Q: The target is UPF0102 protein Thein_0643, from Thermodesulfobacteriota: MGSFAEELACRYFKLKGYKVLAQNWRTRYGEIDLIVKRKDTLVFVEVKARQSLRKGTPEEALTPSKQKKLLTLAKLYLQQEKIKPKKVRFDLVAVDFSEKKPQLRHYQGVIEDDY

The starting design is a 76-residue minibinder: SEEAIRLIREAQDEVLAEYYEEIERRLAAGELNDAQAERLYEEAFVRAYERYEEVQGPEAYDALVEELREEARREQ

What does the site look like?

A: A target helix presents hydrophobic Phe4, Leu8 and Leu15 alongside Arg11 and Lys16. Strands and a loop add the stretch from Val95 to Gln108, with more nonpolar and basic side chains. Every structure and binding change discussed here is a computational prediction, not a measurement.

Q: What does E38Y do in binder helix 2?

A: It ranks worse than the start, which remains the parent sequence, the best so far and the basis for each mutant. Neither design has a reliable placement on the target, so contacts cannot explain the drop.

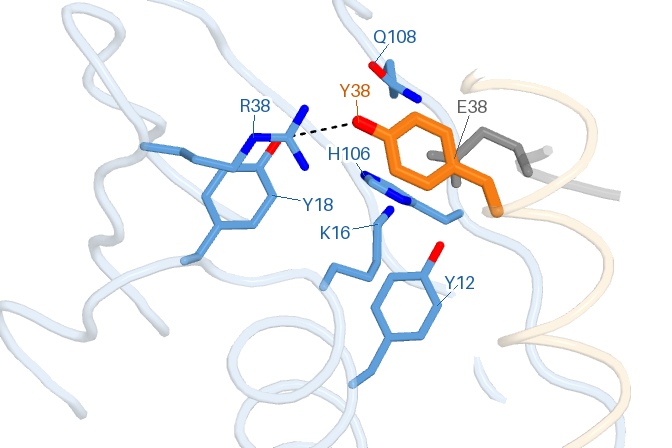
E38Y near target Tyr12, Lys16 and His106, with the old side chain gray, the new one orange and target residues blue. Throughout, dashed lines are the polar contacts of just the one model drawn; a bond that most other predictions lack is treated as absent in the text.

Q: And R69M, in helix 3?

A: Computed binding goes down. Methionine removes a positive charge, but the binder's position is too uncertain to say why that matters.

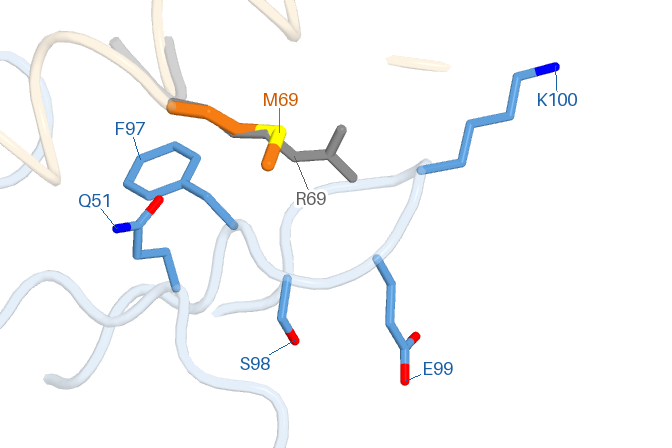
R69M with target Gln51, Phe97 and Glu99.

Q: What about I5K, in helix 1?

A: This mutant is predicted to bind far more tightly and becomes the parent sequence. The complex is now well defined, with binder Lys5 against target Phe4. Lysine may suit a partly exposed position, offering its carbon chain to the ring and its charge to water.

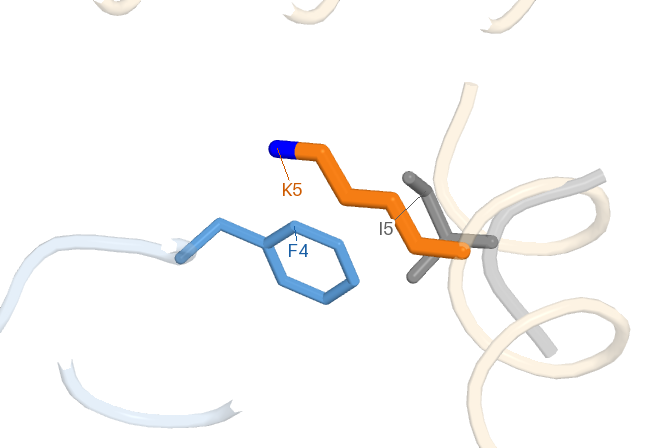
I5K beside target Phe4.

Q: How does E50S fare in helix 2?

A: It ranks about the same and is not kept. Binder Glu50 lies against target Lys101 and forms a salt bridge with it. Serine makes a hydrogen bond instead, while binder Val46 gains contact with target Gln103, and together these may compensate.

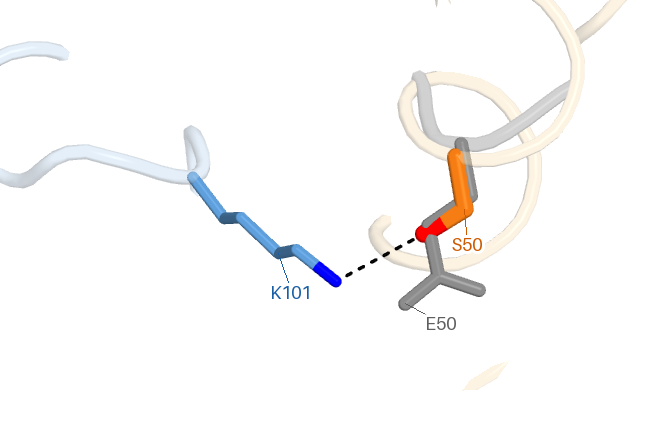
E50S beside target Lys101.

Q: What happens with L68V, in helix 3?

A: The modelled interaction gets weaker. Both side chains touch target Phe4 and Phe97, but the shorter valine probably fills the space by those rings less well.

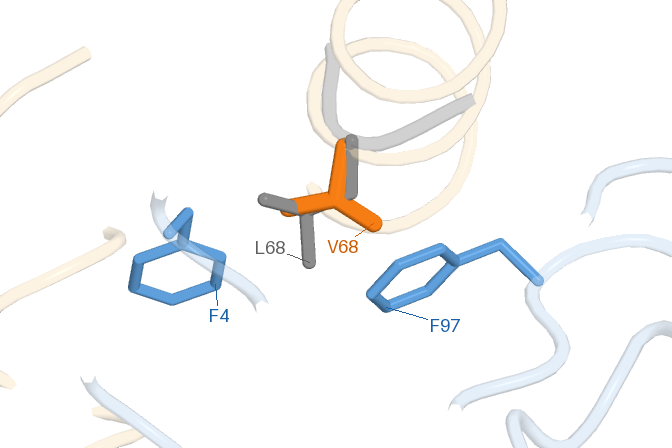
L68V with target Phe4 and Phe97.

Q: And Y61I, in the same helix?

A: It ranks far worse. Binder Tyr61 rests against target Lys100 and hydrogen-bonds to its backbone. The isoleucine side chain cannot make that bond, which may be why the mutant has no dependable placement.

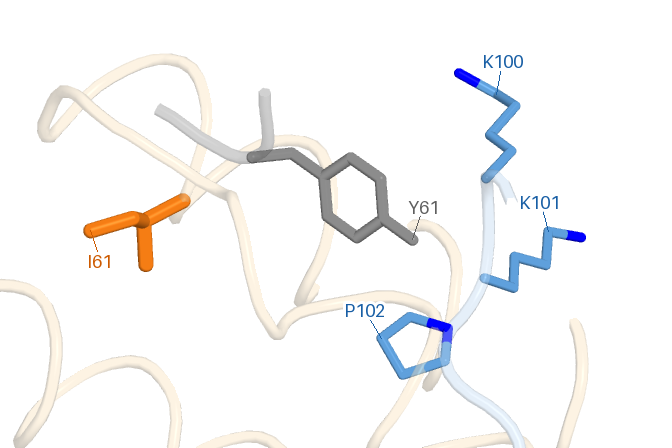
Y61I laid onto the earlier design's pose, with target Lys100, Lys101 and Pro102.

Q: What does R69W do?

A: Computed binding falls sharply. In the parent sequence, Arg69 lies against target Phe97 and hydrogen-bonds to the backbone of target Phe97 and Glu99. With tryptophan, the complex becomes uncertain. Since methionine also ranks worse, this loop seems to favor arginine's reach and hydrogen-bond donors.

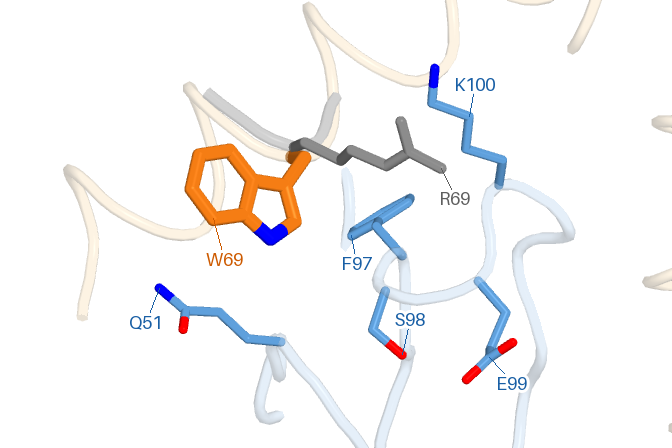
R69W with target Phe97, Ser98 and Glu99.

Q: How about reversing a charge in helix 2 with E42R?

A: The mutant is predicted to bind more weakly. Binder Glu42 forms a salt bridge with target Arg105 and a hydrogen bond to the target His106 backbone. Arginine loses both and probably repels Arg105. Contacts from binder Leu16 to target Tyr12 and binder Glu38 to target His106 also suffer.

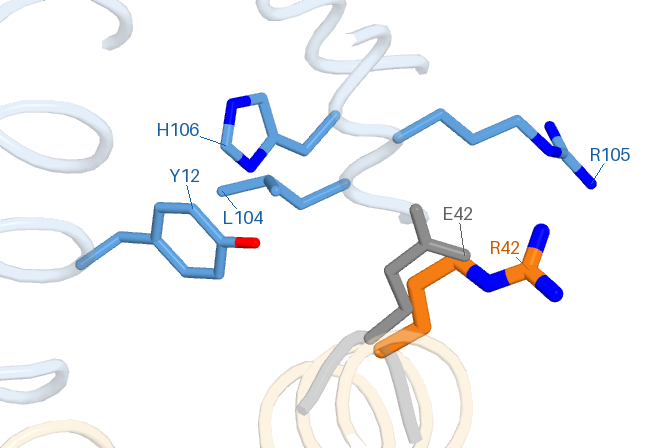
E42R with target Leu104, Arg105 and His106.

Q: And L68Y?

A: It ranks far worse. The binder no longer settles convincingly on the target. Tyrosine may be too bulky or polar beside target Phe4 and Phe97, and together with the valine result this suggests a space sized for leucine.

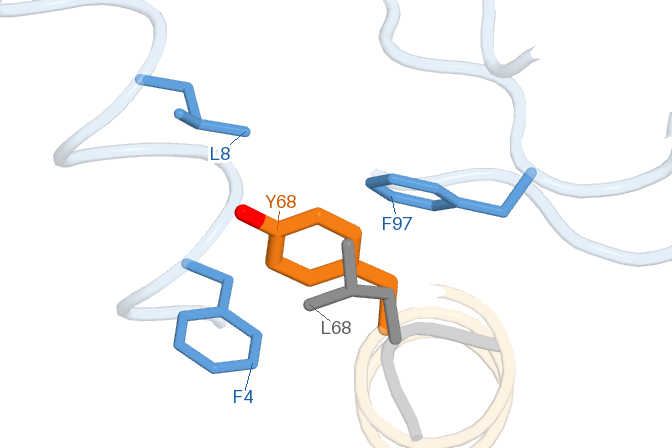
L68Y with target Phe4, Leu8 and Phe97.

Q: What about F45N, in helix 2?

A: The modelled interaction gets much weaker. Binder Phe45 nestles among target Leu8, Val95, Pro102, Gln103 and Leu104. Small, polar asparagine presumably cannot fill this largely hydrophobic patch, and the binder's placement becomes unreliable.

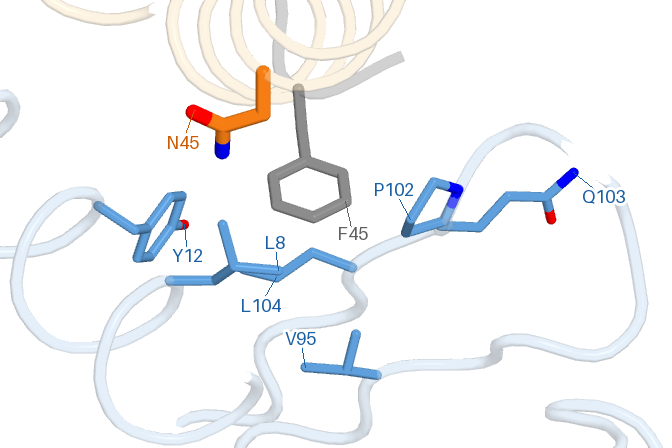
F45N with target Leu8, Val95, Pro102 and Leu104.

Q: How does E50G compare with the parent sequence?

A: Computed binding goes down. Unlike glutamate or serine, glycine keeps no lasting contact with target Lys101. Its flexibility may also destabilize the binder helix.

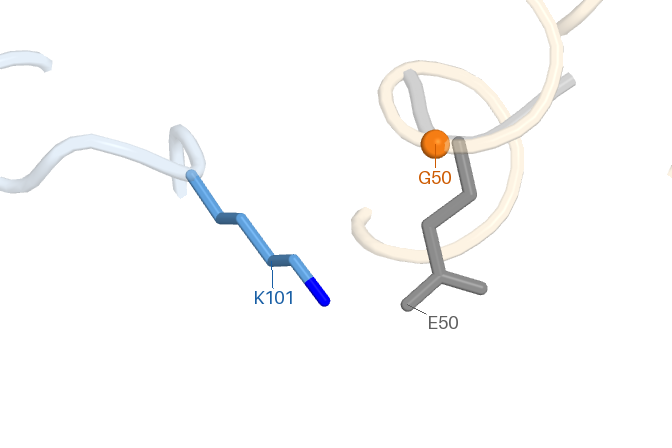
E50G beside target Lys101.

Q: What does Y20L do in helix 1?

A: It ranks worse. Binder Tyr20 touches target Lys16, whereas leucine touches target Leu15. Losses elsewhere may contribute: binder Gln12, Leu16 and Glu24 give up interactions with target Leu8, Tyr12 and Arg38, respectively.

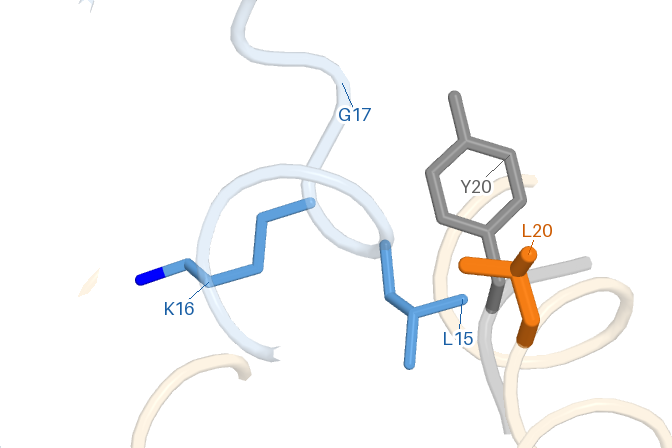
Y20L with target Leu15 and Lys16.

Q: And the charge reversal E38K?

A: Computed binding is essentially unchanged, so the parent sequence stays. Binder Glu38 pairs with target Lys16 and hydrogen-bonds to target Tyr12, His106 and Gln108. Lysine engages only His106, through packing and a backbone hydrogen bond, and binder Glu42 loses its salt bridge. The contacts do not explain why this costs so little.

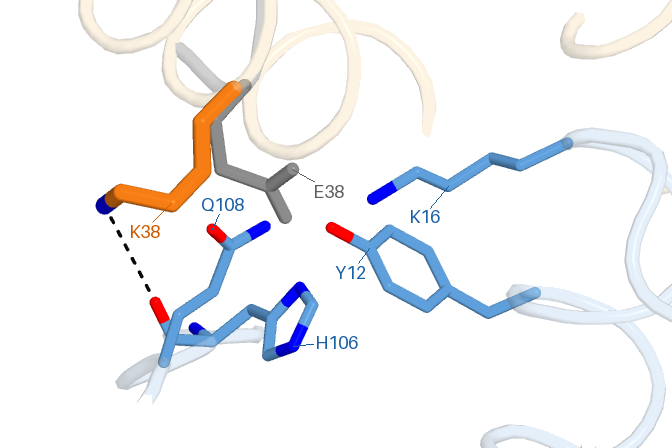
E38K with target Tyr12, Lys16, His106 and Gln108.

Q: What about Y20R?

A: Computed binding goes up, and Y20R joins I5K in the parent sequence. Arginine trades the contact with target Lys16 for a hydrogen bond to the target Leu15 backbone, plausibly reaching a free carbonyl at the helix end. Binder Glu24 loses its salt bridge here as with Y20L, so that loss alone does not decide the outcome.

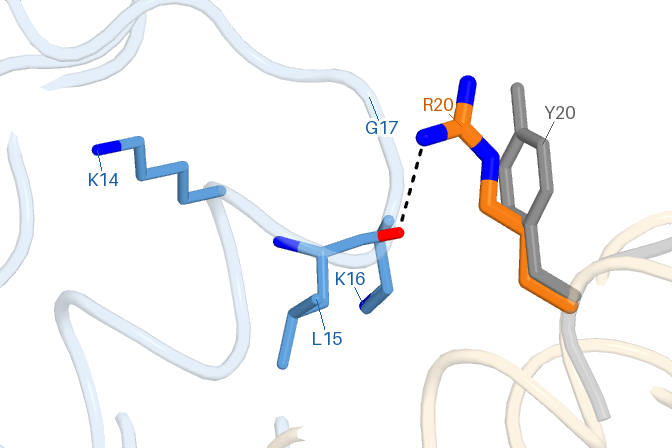
Y20R with target Lys14, Leu15 and Lys16.

Q: How does Y61D fare?

A: It is predicted to bind far more weakly. Aspartate loses the hydrogen bond to the target Lys100 backbone and finds no stable partner, despite the nearby lysines. Other contacts shift, with binder Val65 leaving target Pro102 and binder Glu71 reaching target Phe4. Both substitutions here suggest that tyrosine's length and hydroxyl matter.

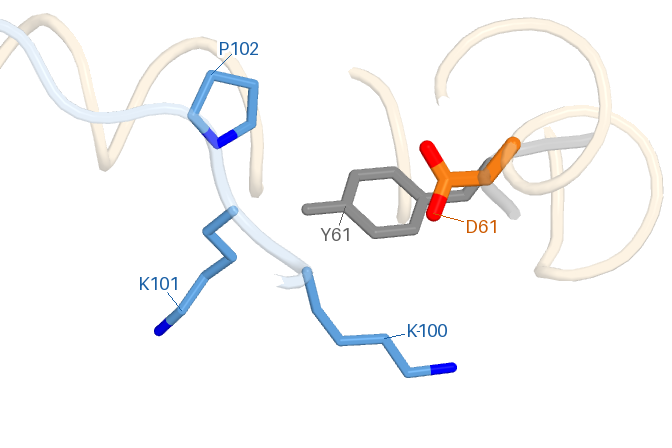
Y61D with target Lys100, Lys101 and Pro102.

Q: And D13Y, in helix 1?

A: The modelled interaction weakens greatly. Tyrosine still touches target Leu15 but gives up aspartate's salt bridge with target Arg11, a likely cause. Binder Arg9 and Gln12 also lose contacts with target Phe4 and Leu8, respectively.

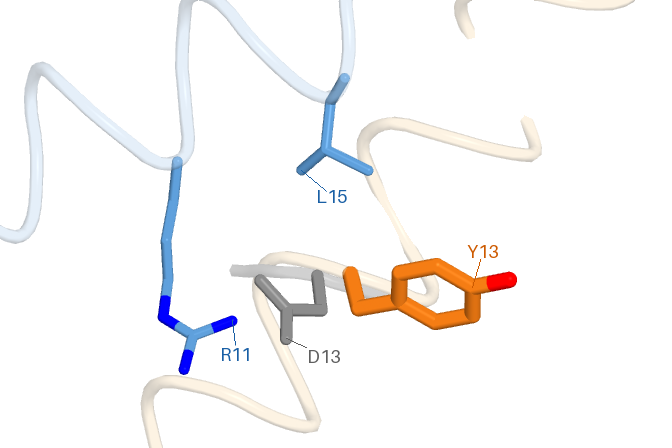
D13Y with target Arg11 and Leu15.

Q: What happens one turn along, with L16D?

A: It ranks better and is carried into the parent sequence. Leucine touches target Tyr12 and Leu15, and aspartate keeps only Leu15. Binder Tyr41 gains contact with that leucine, while binder Arg9, Gln12 and Asp13 lose some of theirs. A negative charge may suit this basic target helix, but no new salt bridge appears, so the contacts leave the gain unexplained.

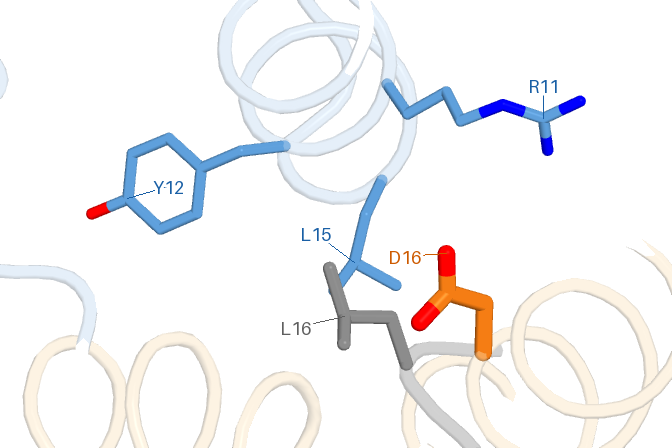
L16D with target Arg11, Tyr12 and Leu15.

Q: What does F45W do?

A: Computed binding drops steeply. Tryptophan touches the same target residues as phenylalanine, so its partners offer no explanation. The larger ring may fit poorly in a patch that asparagine underfills.

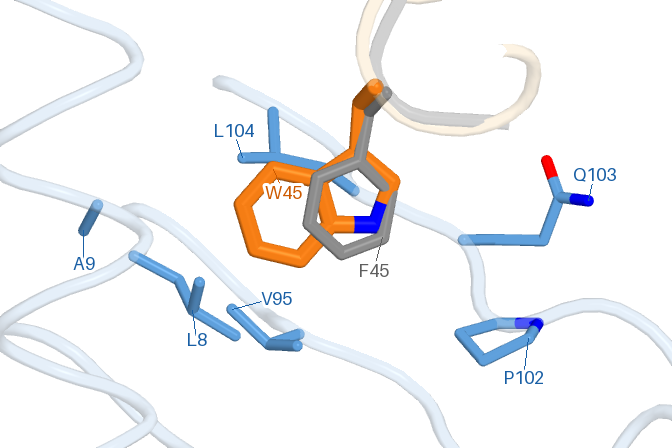
F45W with target Leu8, Val95, Pro102 and Leu104.

Q: And Y49F, in helix 2?

A: The modelled interaction gets stronger, and the substitution is kept. Either ring sits against target Pro102, so removing the hydroxyl may suit the nonpolar surroundings. Binder Arg9 also gains packing against target Phe4, and binder Glu42 against target Arg105.

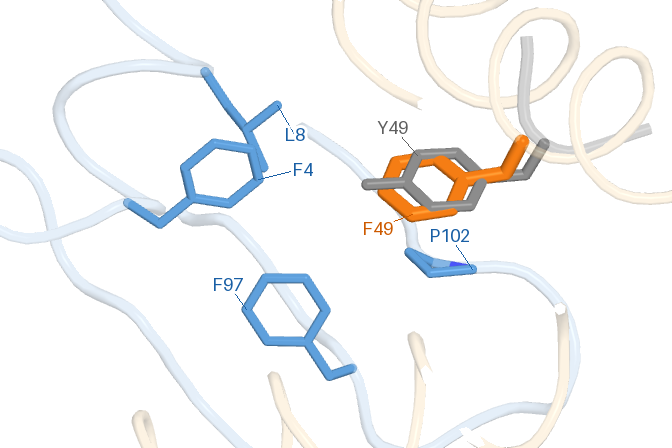
Y49F with target Phe4, Leu8, Phe97 and Pro102.

Q: Which design ranks best overall?

A: I5K/L16D/Y20R/Y49F, which ranks far better than the start and has a confidently predicted interface: SEEAKRLIREAQDEVDAEYREEIERRLAAGELNDAQAERLYEEAFVRAFERYEEVQGPEAYDALVEELREEARREQ

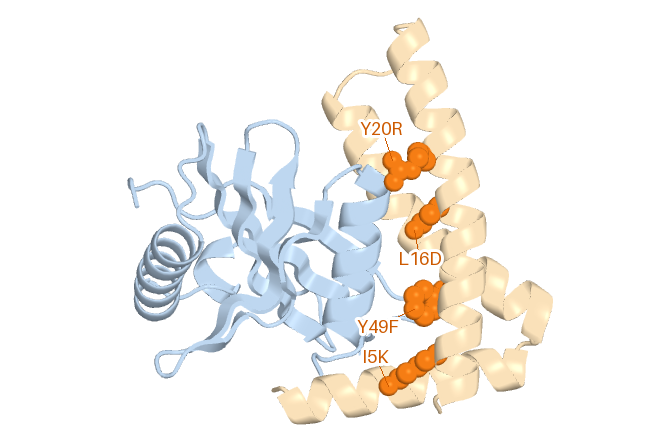
The final complex, with the target pale blue, the binder pale orange and side chains that differ from the start as orange spheres.

Q: What does this target want from a binder?

A: The predictions favor closely fitted hydrophobic side chains: binder Phe45 in the patch around target Leu8, Val95 and Leu104, binder Leu68 against target Phe4 and Phe97, and binder Phe49 on target Pro102.

Around these, they favor long side chains that hydrogen-bond to the target backbone, namely binder Arg20, Tyr61 and Arg69, and acids at binder positions 13 and 42, facing target Arg11 and Arg105. In binder helix 1, lysine ranks far above isoleucine at position 5, and aspartate above leucine at 16. Binder position 38 tolerates lysine, and 50 tolerates serine.

The predictions argue against resizing binder Phe45 or Leu68, replacing binder Asp13, Tyr61 or Arg69, putting glycine at binder position 50, or setting a positive charge against target Arg105.